The target is small ribosomal subunit protein bS16 from unclassified Elusimicrobiota.

Target sequence: MAVVIRLQRTGKPHQPYYRVVAIEKARAASGRPVEVLGTYNPREETAGKKIVLNGDRYEHWIKVGARPSDTVFALVKSYKRAAAAK

Starting nanobody, numbered sequentially along the chain: QLQLVETGGGLVKPGGSLRLSCVVSGFTVEYAALAWVRQAPGKELEWVSSISPELDEIYYEDSVKGRFTISTDNAKNTLYLQMSSLKPEDTAVYYCARVMSIDSRNLKNFTHWGQGTQVTVSS

A model of the two together, with the target as the first chain:
Amino acid sequence: MAVVIRLQRTGKPHQPYYRVVAIEKARAASGRPVEVLGTYNPREETAGKKIVLNGDRYEHWIKVGARPSDTVFALVKSYKRAAAAK
Amino acid sequence: QLQLVETGGGLVKPGGSLRLSCVVSGFTVEYAALAWVRQAPGKELEWVSSISPELDEIYYEDSVKGRFTISTDNAKNTLYLQMSSLKPEDTAVYYCARVMSIDSRNLKNFTHWGQGTQVTVSS
């Protein structure tokens, strides 16, 4: 089972809003995720509030070999840095 | 082995068109953020355009807006730059590059680069 962790757009035109999803690579064309891990709002001005992530479920998928997209990898890195600063 | 290979450059008259291709291997274009960057003779590298198929986001440098179109073909794992209404100031070596964040313009943060393809716009 090849699983990727990617963003899935759910916002309106000109108002992007995303879900962070674990999804099978082979079935990505249908768009149905295995699990929704959180949300990402790029319009949010407060850096620590741009992404809401279930960290335990994210780390589980990483542990079992899921690959994050470049964007998800960068966002989670920023999220962890912001969380550590509190 | 990660590799980006640009093709499609050449000599074209002002007002002409070219399409550049960047064939990618070693990573999946659909899940990546990618950019075109150019270097005119005697000048510094200049970001041209970026795309993330995942985010459905595209950005252009002001001087190329309306003339250049960035796109991908995910099935062919290929990035394109369609250039039209070419001007002599578009003469440059064009590179494709992988970026980790689509909004980055800091070229030091671009992770992988192609070897470049020459575009010459001249009468």

Every structure and verdict here comes from a computed prediction, not from a measurement.

## Variant 1: p.Thr28Asp

Q: What's the verdict on p.Thr28Asp, in the binder's CDR1 loop?

A: Beneficial, by prediction. The starting nanobody cannot be placed reliably on the target, whereas this variant can, with Asp28 forming a salt bridge to the target's Lys25. A negative charge plausibly suits that lysine better than neutral threonine does. This variant becomes the baseline.

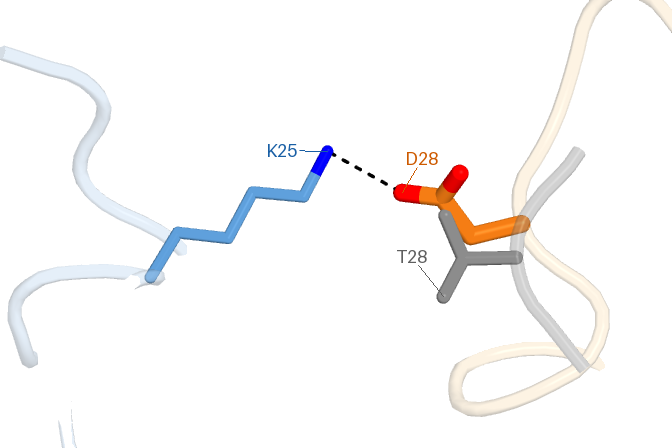
The p.Thr28Asp change beside target Lys25, with the old side chain in gray, the new one in orange and the target in blue. In every panel, a dashed line is a polar contact in that particular model; the text goes by what most predictions agree on, which may be fewer bonds.

## Variant 2: p.Leu55Phe

Q: True or false: with p.Leu55Phe in CDR2, predicted binding falls below the baseline's.

A: True, and by a wide margin. Leu55 rests against the target's Tyr18 and Thr71, but phenylalanine leaves the binder without a dependable placement. Its rigid ring may need more room than the site offers.

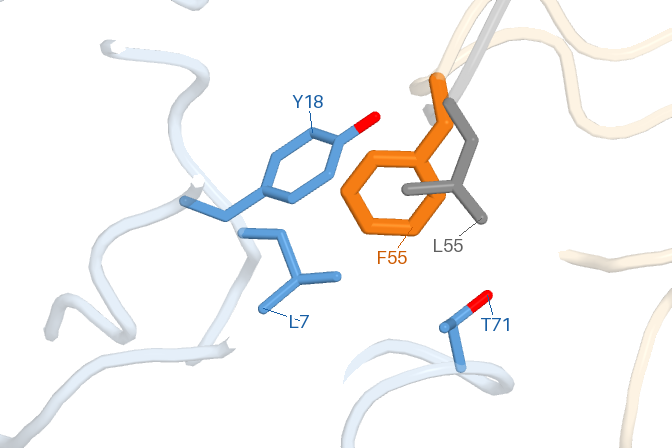
The p.Leu55Phe variant laid onto the earlier design's pose, with target Leu7, Tyr18 and Thr71.

## Variant 3: p.Glu54Leu

Q: What's the predicted effect of p.Glu54Leu, in CDR2, on binding?

A: Strongly negative. Glu54 lies against the target's Leu7 and hydrogen-bonds to its backbone, as well as to Ser69 and Thr71. A leucine side chain can make none of those bonds, which probably explains why no convincing complex emerges.

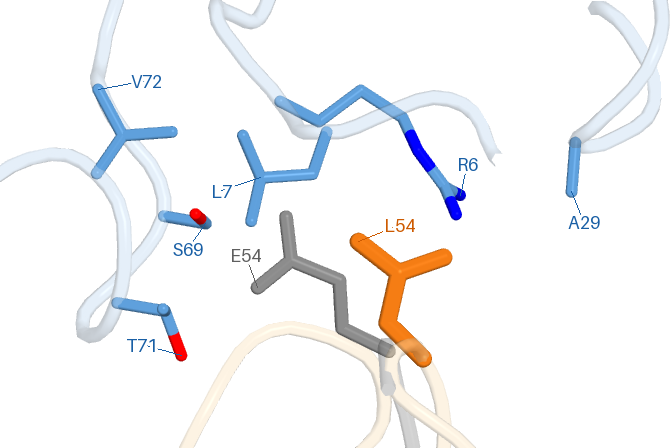
The p.Glu54Leu variant overlaid on the earlier pose, near target Leu7, Ser69 and Thr71.

## Variant 4: p.Tyr31Arg

Q: Can you tell me whether p.Tyr31Arg, in CDR1, improves or worsens binding?

A: It worsens predicted binding. Tyr31 leans on the target's Arg6 and Ser69, and its backbone hydrogen-bonds to that of Asp70. With arginine, the binder's position becomes uncertain. Losing the ring and putting a positive charge beside Arg6 could both contribute.

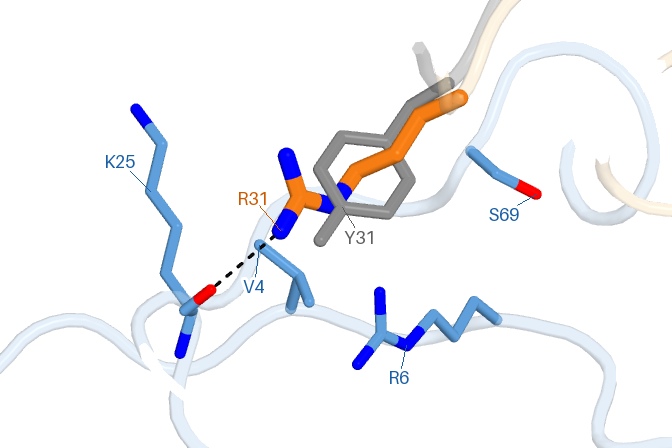
The p.Tyr31Arg change among target Val4, Arg6, Lys25 and Ser69.

## Variant 5: p.Leu55Val

Q: And the verdict on p.Leu55Val?

A: Highly beneficial in the prediction. Valine touches the same target residues as leucine, Tyr18 and Thr71, so the contacts alone don't explain the gain. A shorter, beta-branched side chain may simply fit more comfortably. The baseline now carries Asp28 and Val55.

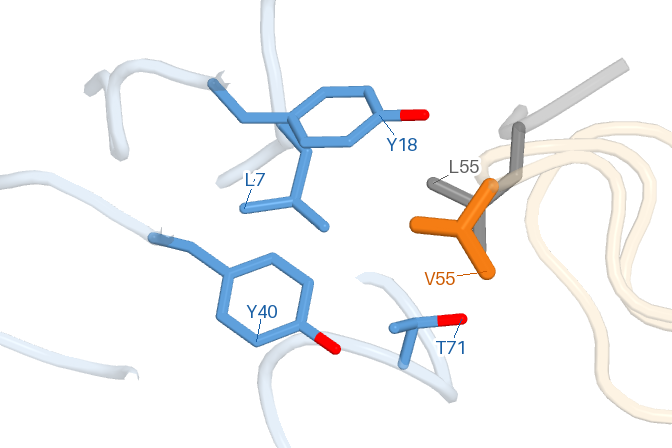
The p.Leu55Val change with target Leu7, Tyr18, Tyr40 and Thr71.

## Variant 6: p.Ser52Thr

Q: True or false: with p.Ser52Thr in CDR2, the nanobody is expected to bind less well than the baseline.

A: True, modelled binding weakens. Ser52 hydrogen-bonds to the target's Thr71, which the new threonine only grazes. The binder's Val55 loses its contact with Thr71 too, suggesting that the extra methyl group disturbs a close fit. Elsewhere, binder Tyr31 reaches target Val4, and the Asp28 bridge to target Lys25, absent from the current baseline, returns. Neither makes up the loss.

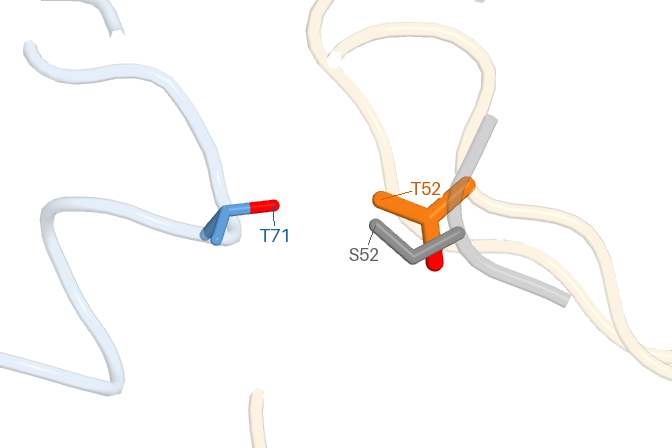
The p.Ser52Thr change next to target Thr71.

## Variant 7: p.Val55Tyr

Q: In brief, what does p.Val55Tyr do to predicted binding?

A: The effect is strongly negative. Val55 sits against the target's Tyr18 and Thr71, while tyrosine yields no trustworthy arrangement of the two proteins. As with phenylalanine, bulk is the likely problem.

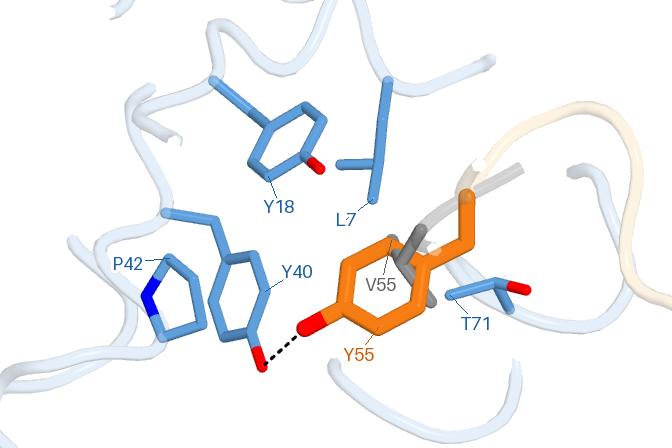
The p.Val55Tyr change among target Leu7, Tyr18, Tyr40, Pro42 and Thr71.

## Variant 8: p.Glu54Asp

Q: Does p.Glu54Asp improve or worsen binding?

A: It greatly worsens computed binding. Asp54 keeps the charge and the hydrogen bonds to target Ser69 and Thr71, and its backbone bonds to target Arg6. However, both the packing and the hydrogen bond with target Leu7 disappear, presumably because aspartate is one carbon too short. Added contacts from binder Asp28 to target Lys25, and from binder Tyr31 to target Val4 and Lys25, do not compensate.

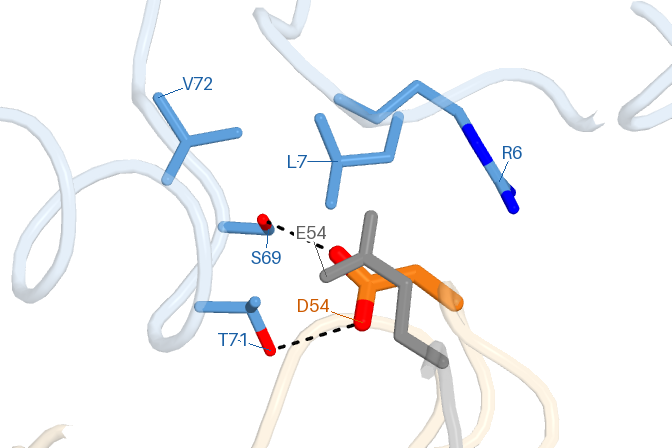
The p.Glu54Asp change with target Arg6, Leu7, Ser69 and Thr71.

## Variant 9: p.Arg98Pro

Q: What's the verdict on p.Arg98Pro, in CDR3?

A: It is predicted to be severely detrimental. Arg98 forms a salt bridge with the target's Asp70, and the proline variant has no reliable docking position. Proline both removes the charge and constrains the backbone, so either effect could be responsible.

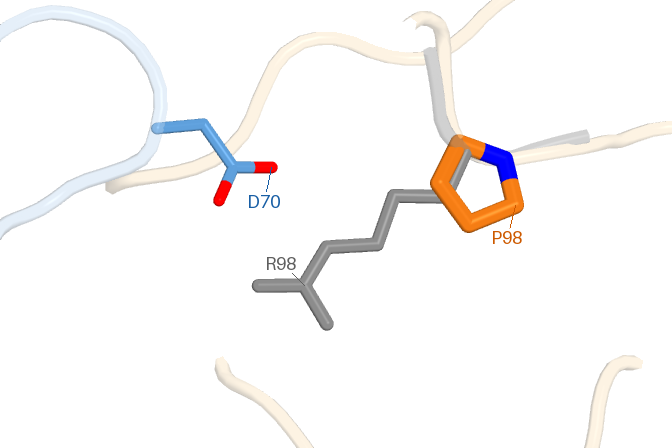
The p.Arg98Pro variant placed on the earlier design's pose, beside target Asp70.

## Variant 10: p.Met100Leu

Q: True or false: p.Met100Leu, in CDR3, leaves predicted binding weaker than the baseline's.

A: False; it is expected to bind about as well. Met100 only brushes the target's Asp70, Ala74 and Lys77, and leucine brushes the first two. Such light contact may leave little to choose between similar hydrophobic side chains. The baseline keeps methionine.

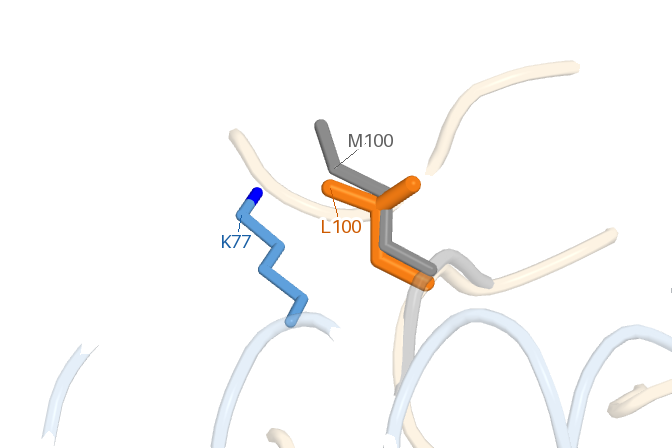
The p.Met100Leu change near target Lys77.

## Variant 11: p.Tyr31Asn

Q: What's the predicted effect of p.Tyr31Asn on binding?

A: Negative. Like Tyr31 in this baseline, asparagine hydrogen-bonds to target Arg6, touches Ser69 and pairs backbones with Asp70. It no longer packs against Arg6, which suggests that the ring's broad face matters. Binder Val55 also loses target Thr71, while binder Asp28 and Met100 gain contacts with target Lys25 and Asp70, respectively.

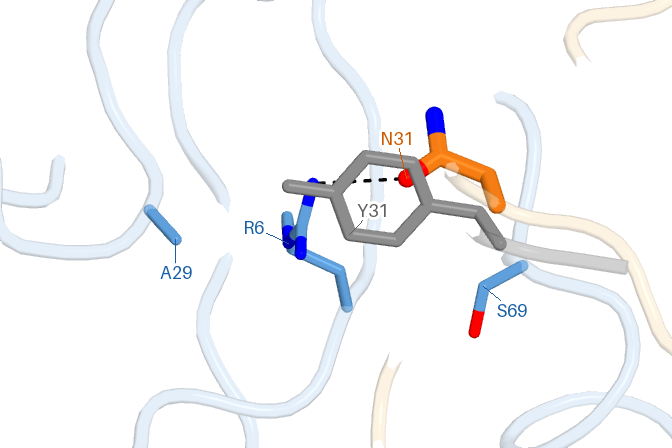
The p.Tyr31Asn change with target Arg6, Ala29 and Ser69.

## Variant 12: p.Ala32His

Q: Can you tell me whether p.Ala32His, in CDR1, helps or hurts?

A: It hurts predicted binding badly. Ala32 makes only glancing contact with the target's Asp70, yet histidine leaves the complex poorly defined. A residue with little contact may still have no room to grow.

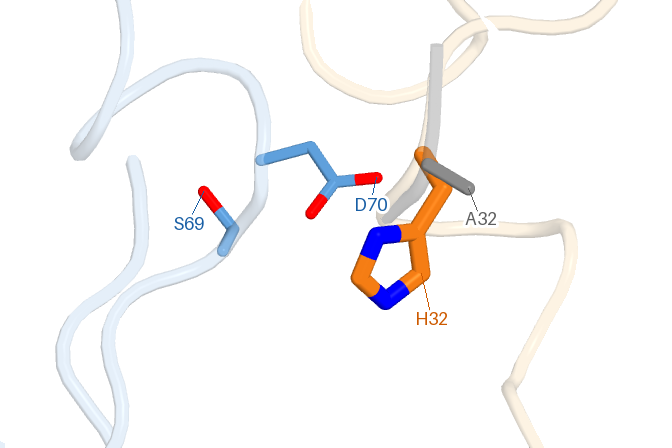
The p.Ala32His change beside target Ser69 and Asp70.

## Variant 13: p.Glu54Tyr

Q: The verdict on p.Glu54Tyr?

A: Very detrimental, as modelled. Glutamate's hydrogen bonds to target Leu7, Ser69 and Thr71 give way to an uncertain placement. A bulky ring with one hydroxyl is probably a poor substitute for a carboxylate that serves several partners.

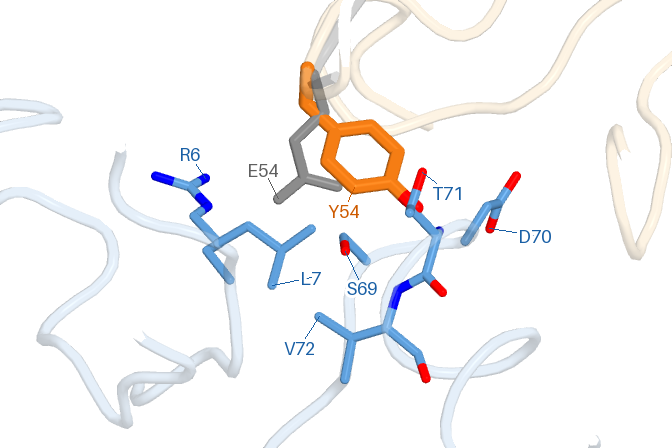
The p.Glu54Tyr variant superimposed on the earlier pose, near target Leu7, Ser69 and Thr71.

## Variant 14: p.Ala33Ile

Q: True or false: with p.Ala33Ile in CDR1, expected binding drops below the baseline's.

A: False; it is predicted to bind better. Ala33 offers a backbone hydrogen bond to target Asp70, whereas Ile33 instead packs against Asp70 and Thr71, perhaps filling spare space. Binder Val55 gains a backbone hydrogen bond to target Tyr18 and contact with Tyr40, and binder Met100 settles against target Asp70. Ile33 joins Asp28 and Val55 in the baseline.

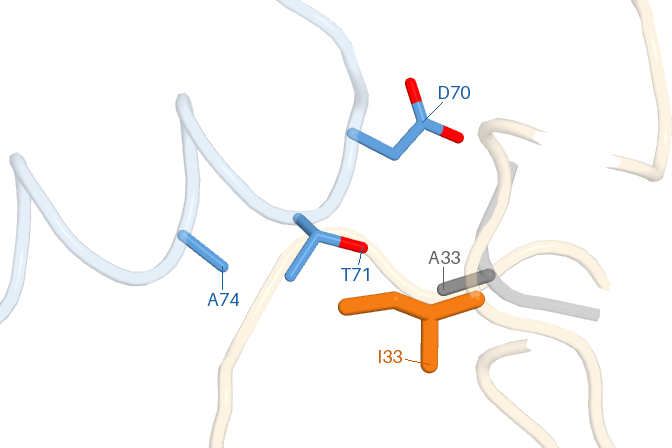
The p.Ala33Ile change with target Asp70, Thr71 and Ala74.

## Variant 15: p.Val55Trp

Q: What effect does p.Val55Trp have on computed binding?

A: A strongly negative one. Tryptophan retains valine's contacts with target Leu7, Tyr18, Tyr40 and Thr71 and adds Leu75, while binder Glu54 gains packing against Thr71. But the binder's Ile102 loses its own contact with Leu75. The large ring may be crowding a useful neighbor, so more contact need not mean a better fit.

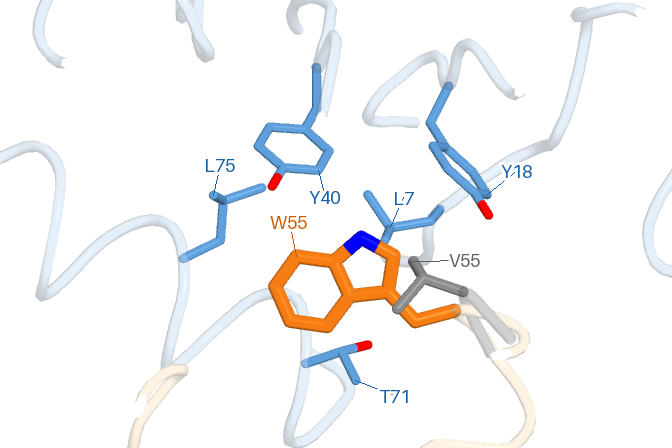
The p.Val55Trp change among target Leu7, Tyr18, Tyr40, Thr71 and Leu75.

## Variant 16: p.Glu54Gln

Q: Does p.Glu54Gln strengthen or weaken binding?

A: It weakens it, according to the prediction. Glutamine still touches target Leu7 and hydrogen-bonds to Ser69, but the bonds to Thr71 and the Leu7 backbone are gone. It has glutamate's length, with a neutral amide in place of the carboxylate, so reach alone appears insufficient.

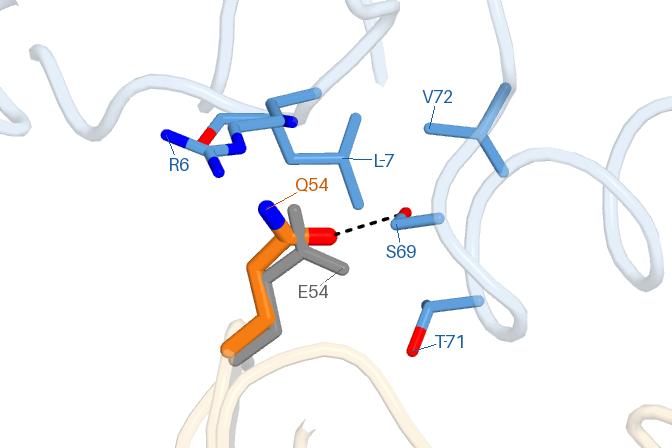
The p.Glu54Gln change near target Leu7, Ser69 and Thr71.

## Variant 17: p.Val55Met

Q: What's the verdict on p.Val55Met?

A: Highly detrimental to predicted binding. Methionine still lies against target Leu7, Tyr18 and Thr71, but lacks valine's contact with Tyr40 and its backbone hydrogen bond to Tyr18. Binder Met100 also loses a backbone bond to target Lys77, although binder Asp28 and Ile33 pick up bonds to target Lys25 and Asp70, respectively. Even a flexible side chain seems unwelcome here if it is long.

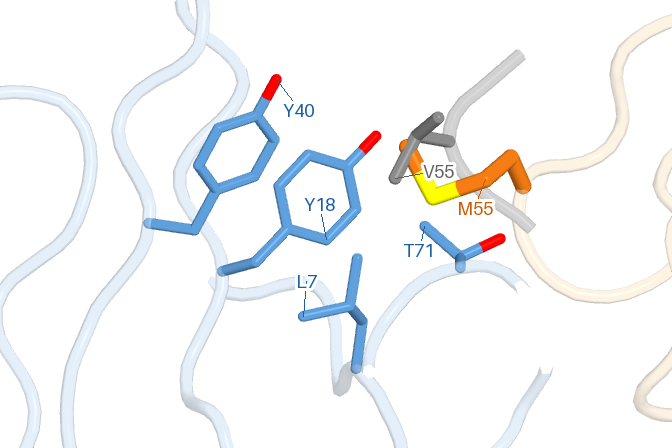
The p.Val55Met change with target Leu7, Tyr18, Tyr40 and Thr71.

## What this target wants

The best design overall combines p.Thr28Asp, p.Ala33Ile and p.Leu55Val. It ranks far above the start, and its interface is predicted with confidence.

Its sequence: QLQLVETGGGLVKPGGSLRLSCVVSGFDVEYAILAWVRQAPGKELEWVSSISPEVDEIYYEDSVKGRFTISTDNAKNTLYLQMSSLKPEDTAVYYCARVMSIDSRNLKNFTHWGQGTQVTVSS

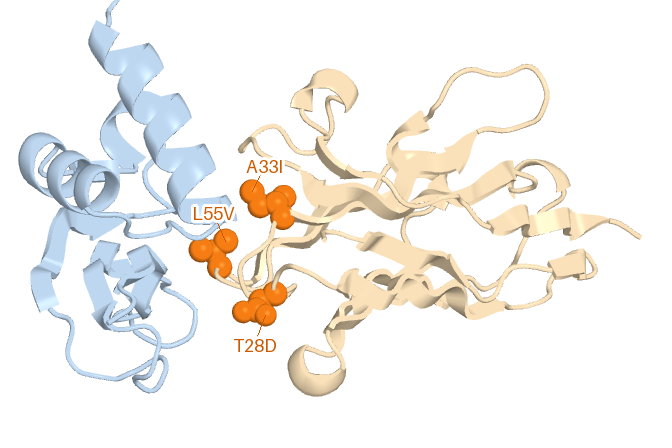
The whole final complex, with the target in pale blue, the binder in pale orange and the side chains that differ from the start as orange spheres.

The predictions favor a binder that surrounds the target's Ser69, Asp70 and Thr71 with closely fitted polar groups. At binder position 54, that means glutamate, whose length and carboxylate both seem necessary to link Ser69 and Thr71 with the target's Leu7 backbone. Serine is preferred at 52 for its hydrogen bond to Thr71, arginine at 98 for its salt bridge with Asp70, and tyrosine at 31 for its packing against target Arg6.

Around that center, they favor hydrophobic side chains of suitable size. Compact valine at binder position 55 meets target Leu7, Tyr18, Tyr40 and Thr71, and isoleucine at 33 covers Asp70 and Thr71. In CDR3, Met100 contacts target Asp70, Phe73 and Lys77, though leucine does about as well in an earlier baseline. Binder Ile102, which is never varied, rests on target Ala74 and Leu75. Aspartate is favored over threonine at binder position 28, but its bridge to target Lys25 is missing from the final interface and appears dispensable.

The predictions argue against anything larger than valine at binder position 55, shortening or neutralizing Glu54, trading the Tyr31 ring for arginine or asparagine, adding bulk at 32 or 52, and putting proline at 98.